# Changing side chains in a nanobody against an Actinomycetes SH3 domain-containing protein

The target was an SH3 domain-containing protein from Actinomycetes.

Target sequence: MSIRVLHDHDIPSRRAIRVRPGECVRVGERSPEWPAFVFVVTTNGEGWVPERHLDASRPEAIVCDDYDTQELPVGTGDLVEVLRSDDPSAWSWCRDRDGREGWVPHSALT

Starting nanobody, numbered sequentially along the chain: QVQLVESGGGLVQAGGSLRLSCAASGSISIYWRTGWYRQAPGKQRELVAAIFNDGGTIYADSVKGRFTLSRDNAKNTVYLQMNSLKPEDTAVYYCNVFGKDEYWGQGTQVTVSS

Here is the predicted structure of the unmutated complex.
Amino acid sequence: MSIRVLHDHDIPSRRAIRVRPGECVRVGERSPEWPAFVFVVTTNGEGWVPERHLDASRPEAIVCDDYDTQELPVGTGDLVEVLRSDDPSAWSWCRDRDGREGWVPHSALT
Amino acid sequence: QVQLVESGGGLVQAGGSLRLSCAASGSISIYWRTGWYRQAPGKQRELVAAIFNDGGTIYADSVKGRFTLSRDNAKNTVYLQMNSLKPEDTAVYYCNVFGKDEYWGQGTQVTVSS
Repeated sequence: MSIRVLHDHDIPSRRAIRVRPGECVRVGERSPEWPAFVFVVTTNGEGWVPERHLDASRPEAIVCDDYDTQELPVGTGDLVEVLRSDDPSAWSWCRDRDGREGWVPHSALT
Repeated sequence: QVQLVESGGGLVQAGGSLRLSCAASGSISIYWRTGWYRQAPGKQRELVAAIFNDGGTIYADSVKGRFTLSRDNAKNTVYLQMNSLKPEDTAVYYCNVFGKDEYWGQGTQVTVSS
């Protein structure tokens, strides 16, 4: 499904990471803007991950579901293809006209 | 708000050691994570080492066993002892604190010659 972007989304300079089931991650703060997300730190980097992808252990958790933190930079008026939507996190995995993929917040699409 | 100032960088031969310091203008104990990042030319910034509010630490796989992070809360300072340095460790090293807010230092250059 293709959607016209309504608001710019700039991405952080932080390198994207991917967490895989079975990995142990250190869990930090819950995002005040994105309540589904907690910050995780691993030996390969760090990023915001939906808490539902983690077990309940703290201060370290085991990853239960695969997650890639890559975000897609988009500008107002861009056309993106929504490849999958994640309503609990309020983000969708999208593809731009150049074939780049990543997460876009629903607030940028609606 | 806190200001972070890194020092201790320089030129060193492979196999050598350096000790980096990060002096904070205020308490670092209020941040759940304090750490070191590095960025080599043409690469993205990457985590090197972090220390958490409970004293736990994490190290990037590429530096584990060679680098040691320590913290002196009374001096508001965090250190990175870098041993057995390799040319691939050449980068600008940044101090960072993270909690409610995130702050970065200006960076200190580390150059490891073969």

Every structure and binding outcome described here was computed, not measured.

## Design 1: lysine in place of Arg33

With lysine in place of Arg33 in CDR1, the nanobody ranked far better than the starting design and became the parent for further changes. Arginine had formed a salt bridge with target Glu46 but sat near the target's positively charged Arg14. Lysine kept the bridge and packed against target Val41, while binder Trp32 gained contact with target Arg26 and Val27. The slimmer side chain probably fitted this spot better.

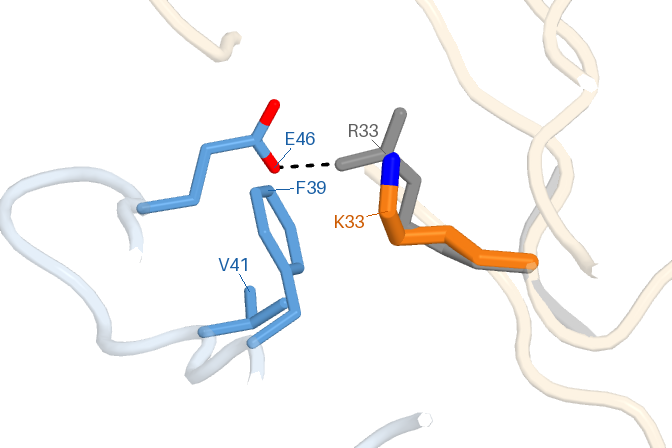
Lysine (orange) in place of Arg33 (gray), with target Phe39, Val41 and Glu46 (blue). The close-ups each come from a single predicted structure, whose polar contacts are dashed; a bond that most other predictions lack is treated as absent in the text.

## Design 2: proline in place of Trp32

Proline in place of Trp32 was predicted to diminish binding sharply, and was dropped. This CDR1 tryptophan had lain across the target's strands at Arg26, Val27, Gly28, Phe39 and Val41. The variant had no reliable pose, plausibly because proline covers much less surface and also constrains the loop.

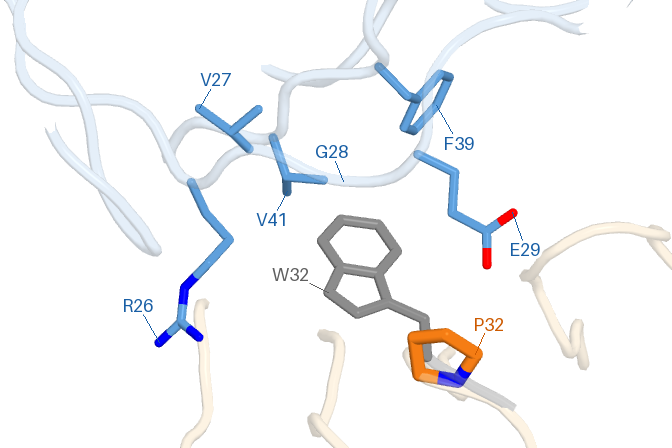
Proline in place of Trp32, overlaid on the parent's pose, with target Arg26 to Glu29, Phe39 and Val41.

## Design 3: arginine in place of Tyr59

Arginine in place of Tyr59 left predicted affinity about the same, so the parent stayed. Both side chains at this CDR2 position only grazed target Thr43, which suggests that the new charge had little to act on.

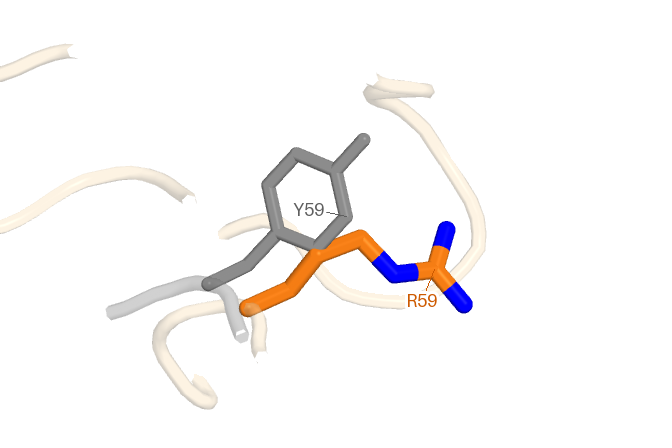
Arginine in place of Tyr59, with no target residue near enough to show.

## Design 4: histidine in place of Lys100

In CDR3, histidine in place of Lys100 was computed to be roughly neutral and was not kept. Lysine had made marginal contact with target Glu29, and the variant formed a backbone hydrogen bond there. That extra bond brought no evident advantage.

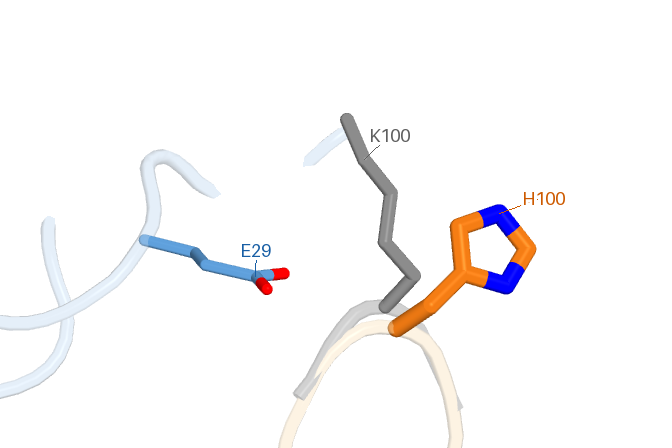
Histidine in place of Lys100, beside target Glu29.

## Design 5: arginine in place of Lys33, leucine in place of Ile58, serine in place of Lys100

Combining arginine in place of Lys33, leucine in place of Ile58 and serine in place of Lys100 gave a design that ranked far worse, and none was retained. Leucine preserved the packing on target Val41, Thr42 and Thr43, and Ser100 made a backbone hydrogen bond to target Glu29. Arginine lost lysine's contact with Val41, and binder Trp32 came away from target Arg26 and Val27. Given design 1, the return to arginine was the likeliest cause.

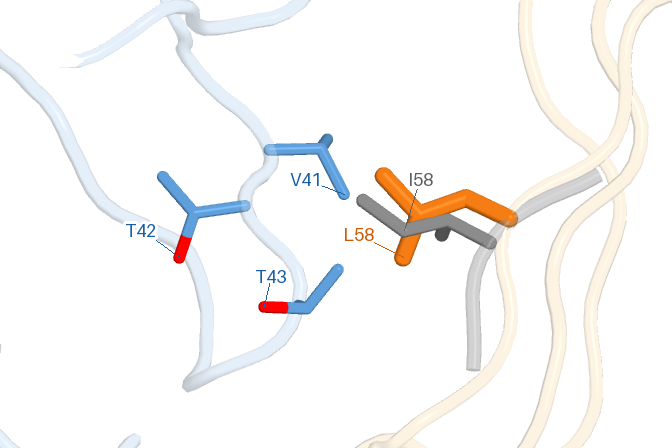
Leucine in place of Ile58, with target Val41, Thr42 and Thr43.

## Design 6: histidine in place of Trp32

Histidine in place of Trp32 made the nanobody much less likely to bind, by the model, so tryptophan stayed. No dependable complex emerged. Although histidine is aromatic, its smaller, more polar ring apparently could not replace the broad indole on the target's strands.

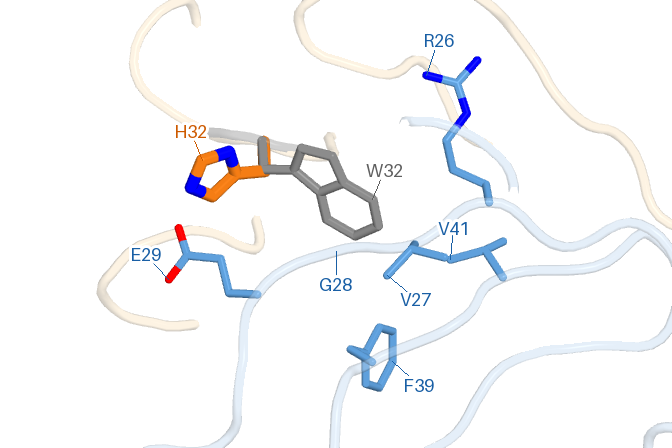
Histidine in place of Trp32, overlaid on the parent's pose, with target Arg26 to Glu29, Phe39 and Val41.

## Design 7: aspartate in place of Glu102

Aspartate in place of Glu102 was predicted to boost binding and was carried forward. Both acids formed a salt bridge from CDR3 to target Arg14. With aspartate, binder Asn96 also hydrogen-bonded to Arg14, binder Phe98 packed against it, and binder Arg45 met target Ser13. Shortening the acid by a methylene may have let these neighbors close around the target loop.

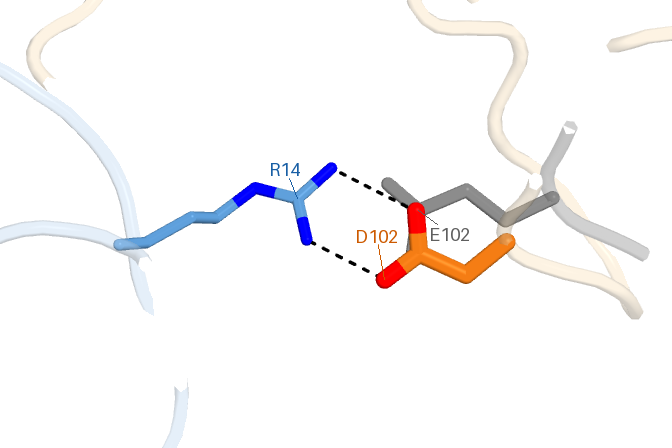
Aspartate in place of Glu102, beside target Arg14.

## Design 8: glutamate in place of Ile58

Predicted affinity was far lower with glutamate in place of Ile58, and the change was discarded. This CDR2 isoleucine had rested on target Val41, Thr42 and Thr43, whereas the variant could not be placed with confidence. Partly burying a carboxylate against uncharged residues was probably too costly.

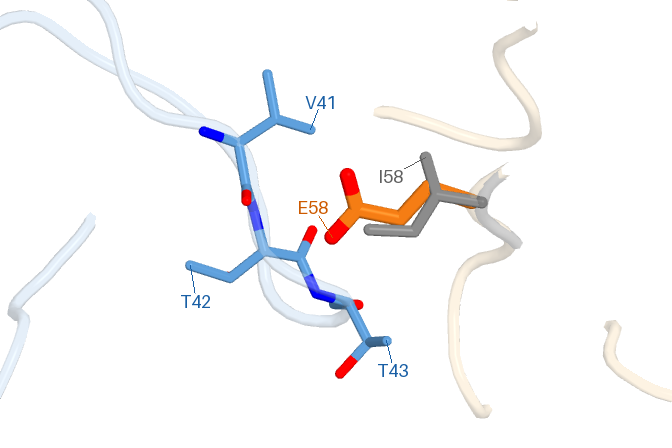
Glutamate in place of Ile58, overlaid on the parent's pose, with target Val41, Thr42 and Thr43.

## Design 9: tyrosine in place of Phe98

Tyrosine in place of Phe98 ranked worse, leaving the parent unchanged. Phenylalanine in CDR3 had packed against target Arg14, Phe39 and Trp48. Tyrosine kept only Phe39 of these and hydrogen-bonded to target Glu29, while the binder's framework lost hydrogen bonds to target Pro12 and Ser13 and gained one to Thr43. Accommodating the hydroxyl may have shifted the ring off Trp48.

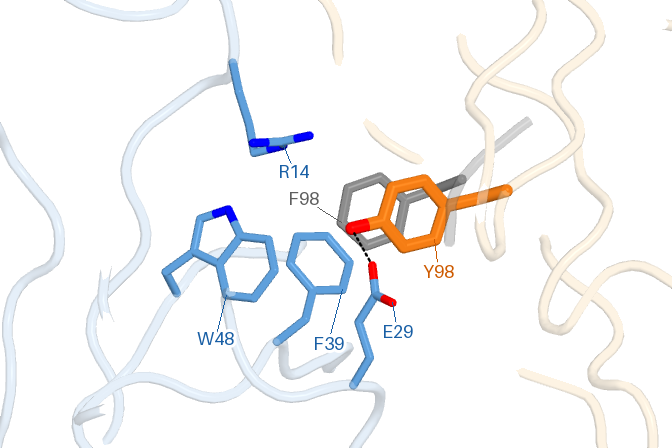
Tyrosine in place of Phe98, with target Arg14, Glu29, Phe39 and Trp48.

## Design 10: leucine in place of Phe98

Leucine in place of Phe98 was computed to be strongly unfavorable and was set aside. It reached target Phe39 but neither Trp48 nor Arg14. Hydrogen bonds from binder Gln44 to target Pro12 and from binder Asn96 to Arg14 also disappeared. Hydrophobicity alone seemed insufficient without the reach and flat face of a ring.

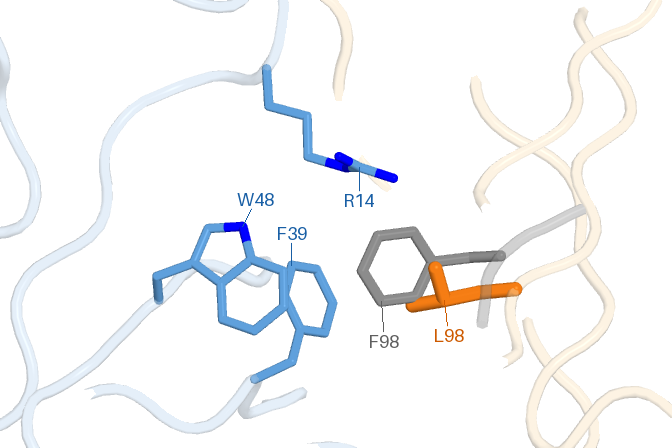
Leucine in place of Phe98, with target Arg14, Phe39 and Trp48.

## Design 11: threonine in place of Trp32, histidine in place of Ile58, glutamine in place of Asp102

A design with threonine in place of Trp32, histidine in place of Ile58 and glutamine in place of Asp102 ranked far worse and was abandoned. It had no trustworthy pose. The changes removed the indole, put a polar ring where isoleucine had packed, and neutralized the partner of target Arg14. Their individual costs could not be separated.

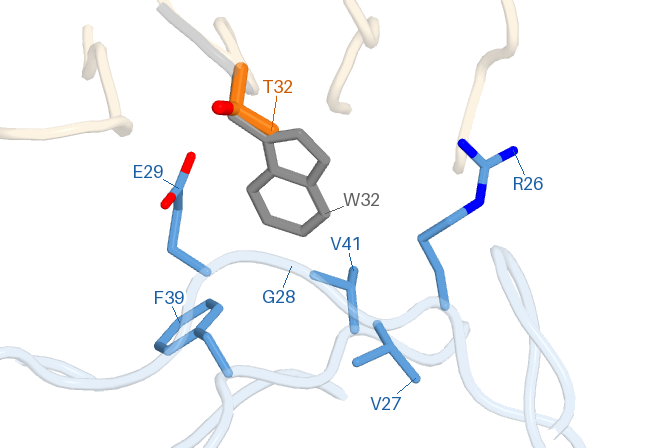
Threonine in place of Trp32, overlaid on the parent's pose, with target Arg26 to Glu29, Phe39 and Val41.

## Design 12: leucine in place of Trp32, glutamate in place of Lys33, aspartate in place of Phe52

Together, leucine in place of Trp32, glutamate in place of Lys33 and aspartate in place of Phe52 were predicted to diminish binding greatly, so the parent stood. No convincing arrangement was found. Both lost rings had covered target Val41, and the charge reversal would have set an acid against target Glu46. Any of the changes could have contributed.

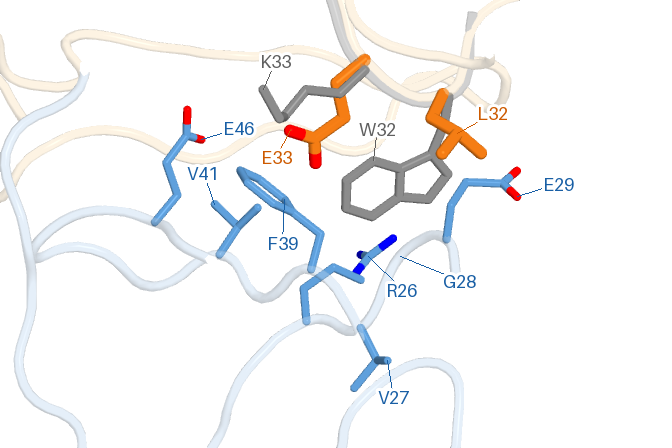
Leucine in place of Trp32 and glutamate in place of Lys33, overlaid on the parent's pose, with target residues including Phe39, Val41 and Glu46.

## Design 13: leucine in place of Ile58, serine in place of Lys100, glutamate in place of Asp102

With leucine in place of Ile58, serine in place of Lys100 and glutamate in place of Asp102, predicted affinity was lower, and the set was rejected. Each position kept its contacts, but binder Gln44 and Arg45 lost hydrogen bonds to the backbone of target Pro12 and Ser13. Design 7 points to the longer acid as the probable reason.

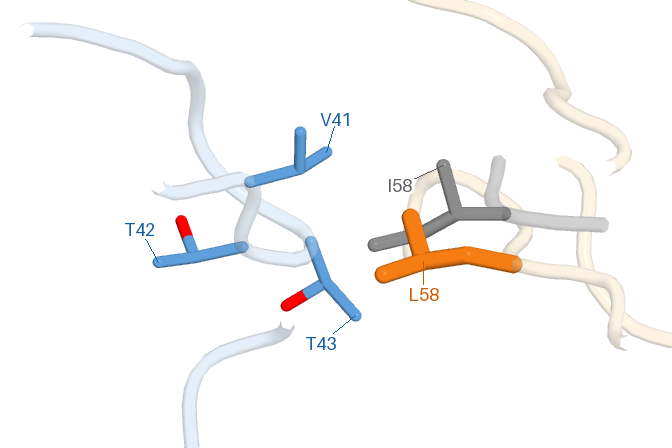
Leucine in place of Ile58, beside target Val41, Thr42 and Thr43.

## Design 14: isoleucine in place of Trp32

By the model, a nanobody with isoleucine in place of Trp32 was far less likely to bind, and tryptophan was again retained. The parent's packing on target Val27, Gly28, Phe39 and Val41 gave way to an uncertain pose. Glycine leaves room on a strand's surface, and a compact, branched side chain presumably could not span it as the indole had.

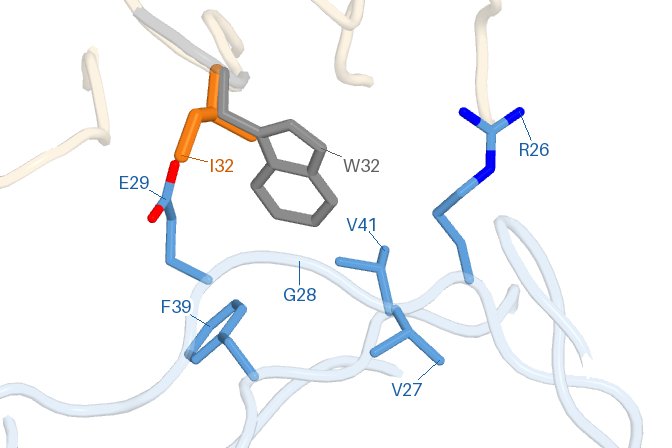
Isoleucine in place of Trp32, overlaid on the parent's pose, with target Arg26 to Glu29, Phe39 and Val41.

## Design 15: valine in place of Gly56, glutamine in place of Tyr59, asparagine in place of Lys100

The combination of valine in place of Gly56, glutamine in place of Tyr59 and asparagine in place of Lys100 was computed to be favorable and became the parent. Valine brushed target Arg26, where glycine had made no steady contact, and glutamine remained at the fringe of target Thr43. Asn100 formed a backbone hydrogen bond to target Glu29, while binder Asp61 gained packing and a backbone hydrogen bond with Thr43. Small gains at the rim may have added up, but no single change could be credited.

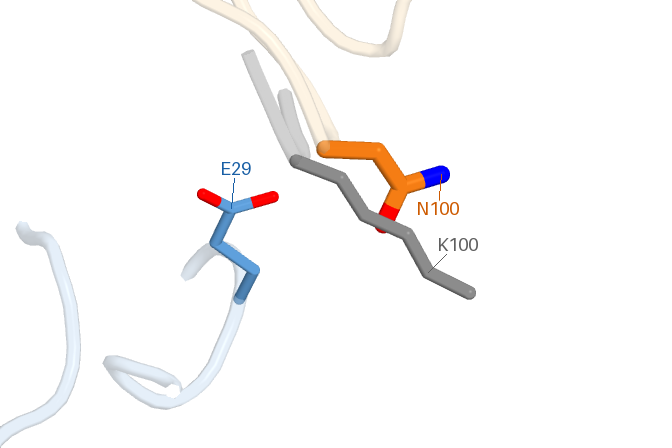
Asparagine in place of Lys100, beside target Glu29.

## Design 16: arginine in place of Phe98

Arginine in place of Phe98 ranked far worse and was not adopted. The phenyl ring had sat among target Arg14, Glu29, Phe39 and Trp48, and without it the binder's position was unresolved. Arginine likely sacrificed aromatic packing while bringing a positive charge toward Arg14.

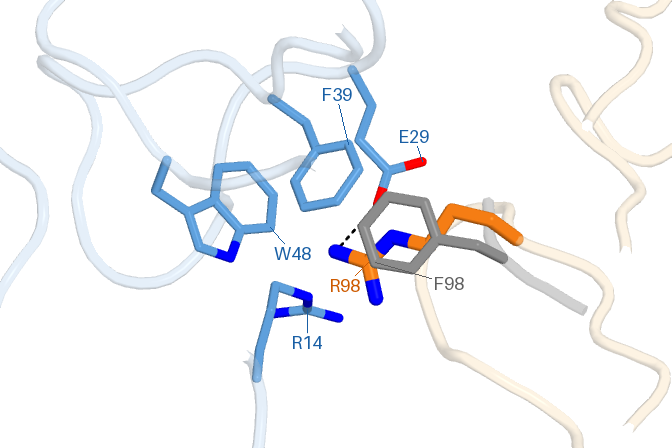
Arginine in place of Phe98, with target Arg14, Glu29, Phe39 and Trp48.

## Design 17: glutamine in place of Lys33, isoleucine in place of Phe52, arginine in place of Asn100

Predicted affinity was much lower with glutamine in place of Lys33, isoleucine in place of Phe52 and arginine in place of Asn100, so all were dropped. The modelled complex was too uncertain to interpret. Losing the charge that paired with target Glu46, or the ring that lay on target Arg26 and Val41, were both plausible causes.

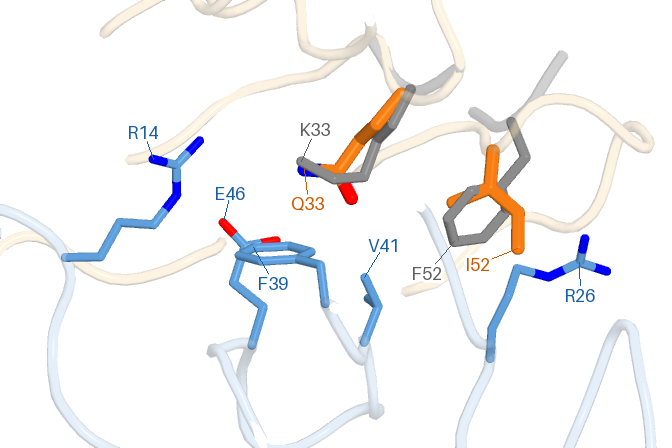
Glutamine in place of Lys33 and isoleucine in place of Phe52, overlaid on the parent's pose, with target Arg14, Arg26, Phe39, Val41 and Glu46.

## Design 18: isoleucine in place of Thr34, leucine in place of Ile58, glycine in place of Asp101

Isoleucine in place of Thr34, leucine in place of Ile58 and glycine in place of Asp101 were jointly predicted to boost binding, giving a new parent. Binder positions 34 and 101 had no steady target contact before or after. Leucine held target Thr42 and Thr43 but lost Val41, and binder Phe98 stopped packing against target Arg14. The contacts did not explain the gain.

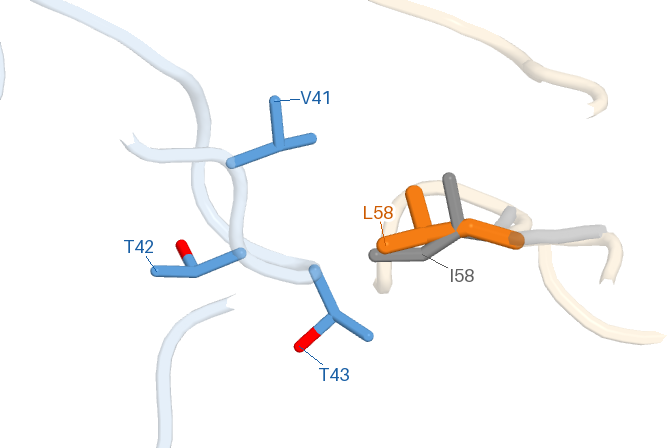
Leucine in place of Ile58, with target Val41, Thr42 and Thr43.

## Design 19: tryptophan in place of Phe52, glutamate in place of Gly99, phenylalanine in place of Asn100

Putting tryptophan in place of Phe52, glutamate in place of Gly99 and phenylalanine in place of Asn100 was computed to be highly unfavorable, and the parent was kept. Tryptophan still packed against target Arg26 and Val41. However, Glu99 brought a negative charge near target Glu29, and Phe100 lacked the backbone hydrogen bond to that residue. Binder Trp32 also lost contact with Arg26, though it gained target Phe39. Charge repulsion may have contributed, but it was not tested alone.

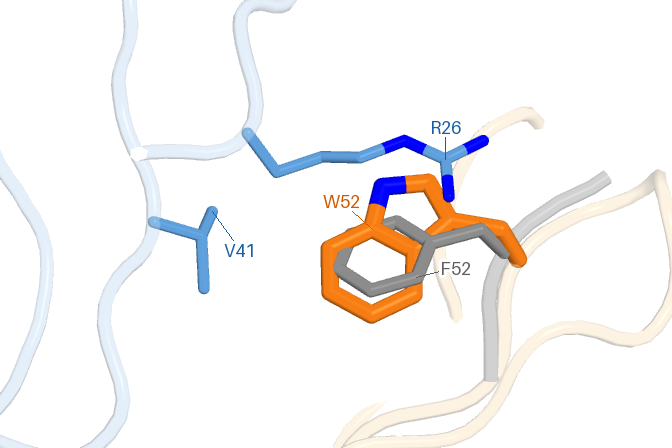
Tryptophan in place of Phe52, with target Arg26 and Val41.

## What this target wants from a binder

Design 18 was the best overall and ranked far better than the start. It carried Lys33, Ile34, Val56, Leu58, Gln59, Asn100, Gly101 and Asp102.

Final sequence: QVQLVESGGGLVQAGGSLRLSCAASGSISIYWKIGWYRQAPGKQRELVAAIFNDGVTLQADSVKGRFTLSRDNAKNTVYLQMNSLKPEDTAVYYCNVFGNGDYWGQGTQVTVSS

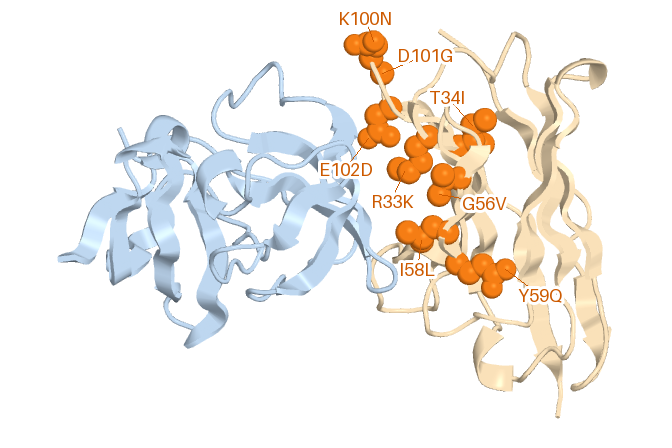
The final complex, with the target pale blue, the binder pale orange and side chains that differ from the start as orange spheres.

The predictions favored broad, nonpolar packing over the target's strands. Binder Trp32 covered target Arg26 to Gly28 and Val41, binder Phe98 lay against target Phe39 and Trp48, and every replacement tried at either position ranked worse. Binder Phe52 added a ring on Arg26 and Val41, although it was never changed alone. Binder position 58 suited an aliphatic side chain, isoleucine or leucine, against target Thr42 and Thr43.

They also favored complementary charges of a particular size: lysine over arginine at binder position 33 for target Glu46, and aspartate over glutamate at 102 for target Arg14. In the final model, binder Asp54 paired with target Arg26, and the binder's own Glu46 with target Arg15. The binder's framework supplied hydrogen bonds too, from Tyr37 to target Glu46, from Asp61 to target Thr43, and from Gln44 and Arg45 to the target's backbone between Pro12 and Arg15.

The predictions argued against shrinking binder Trp32, replacing Phe98 even with tyrosine, or putting an acid at position 58. Less certainly, since the evidence came from combined changes, they also disfavored removing the charge at binder position 33 or 102, or placing an acid beside target Glu29.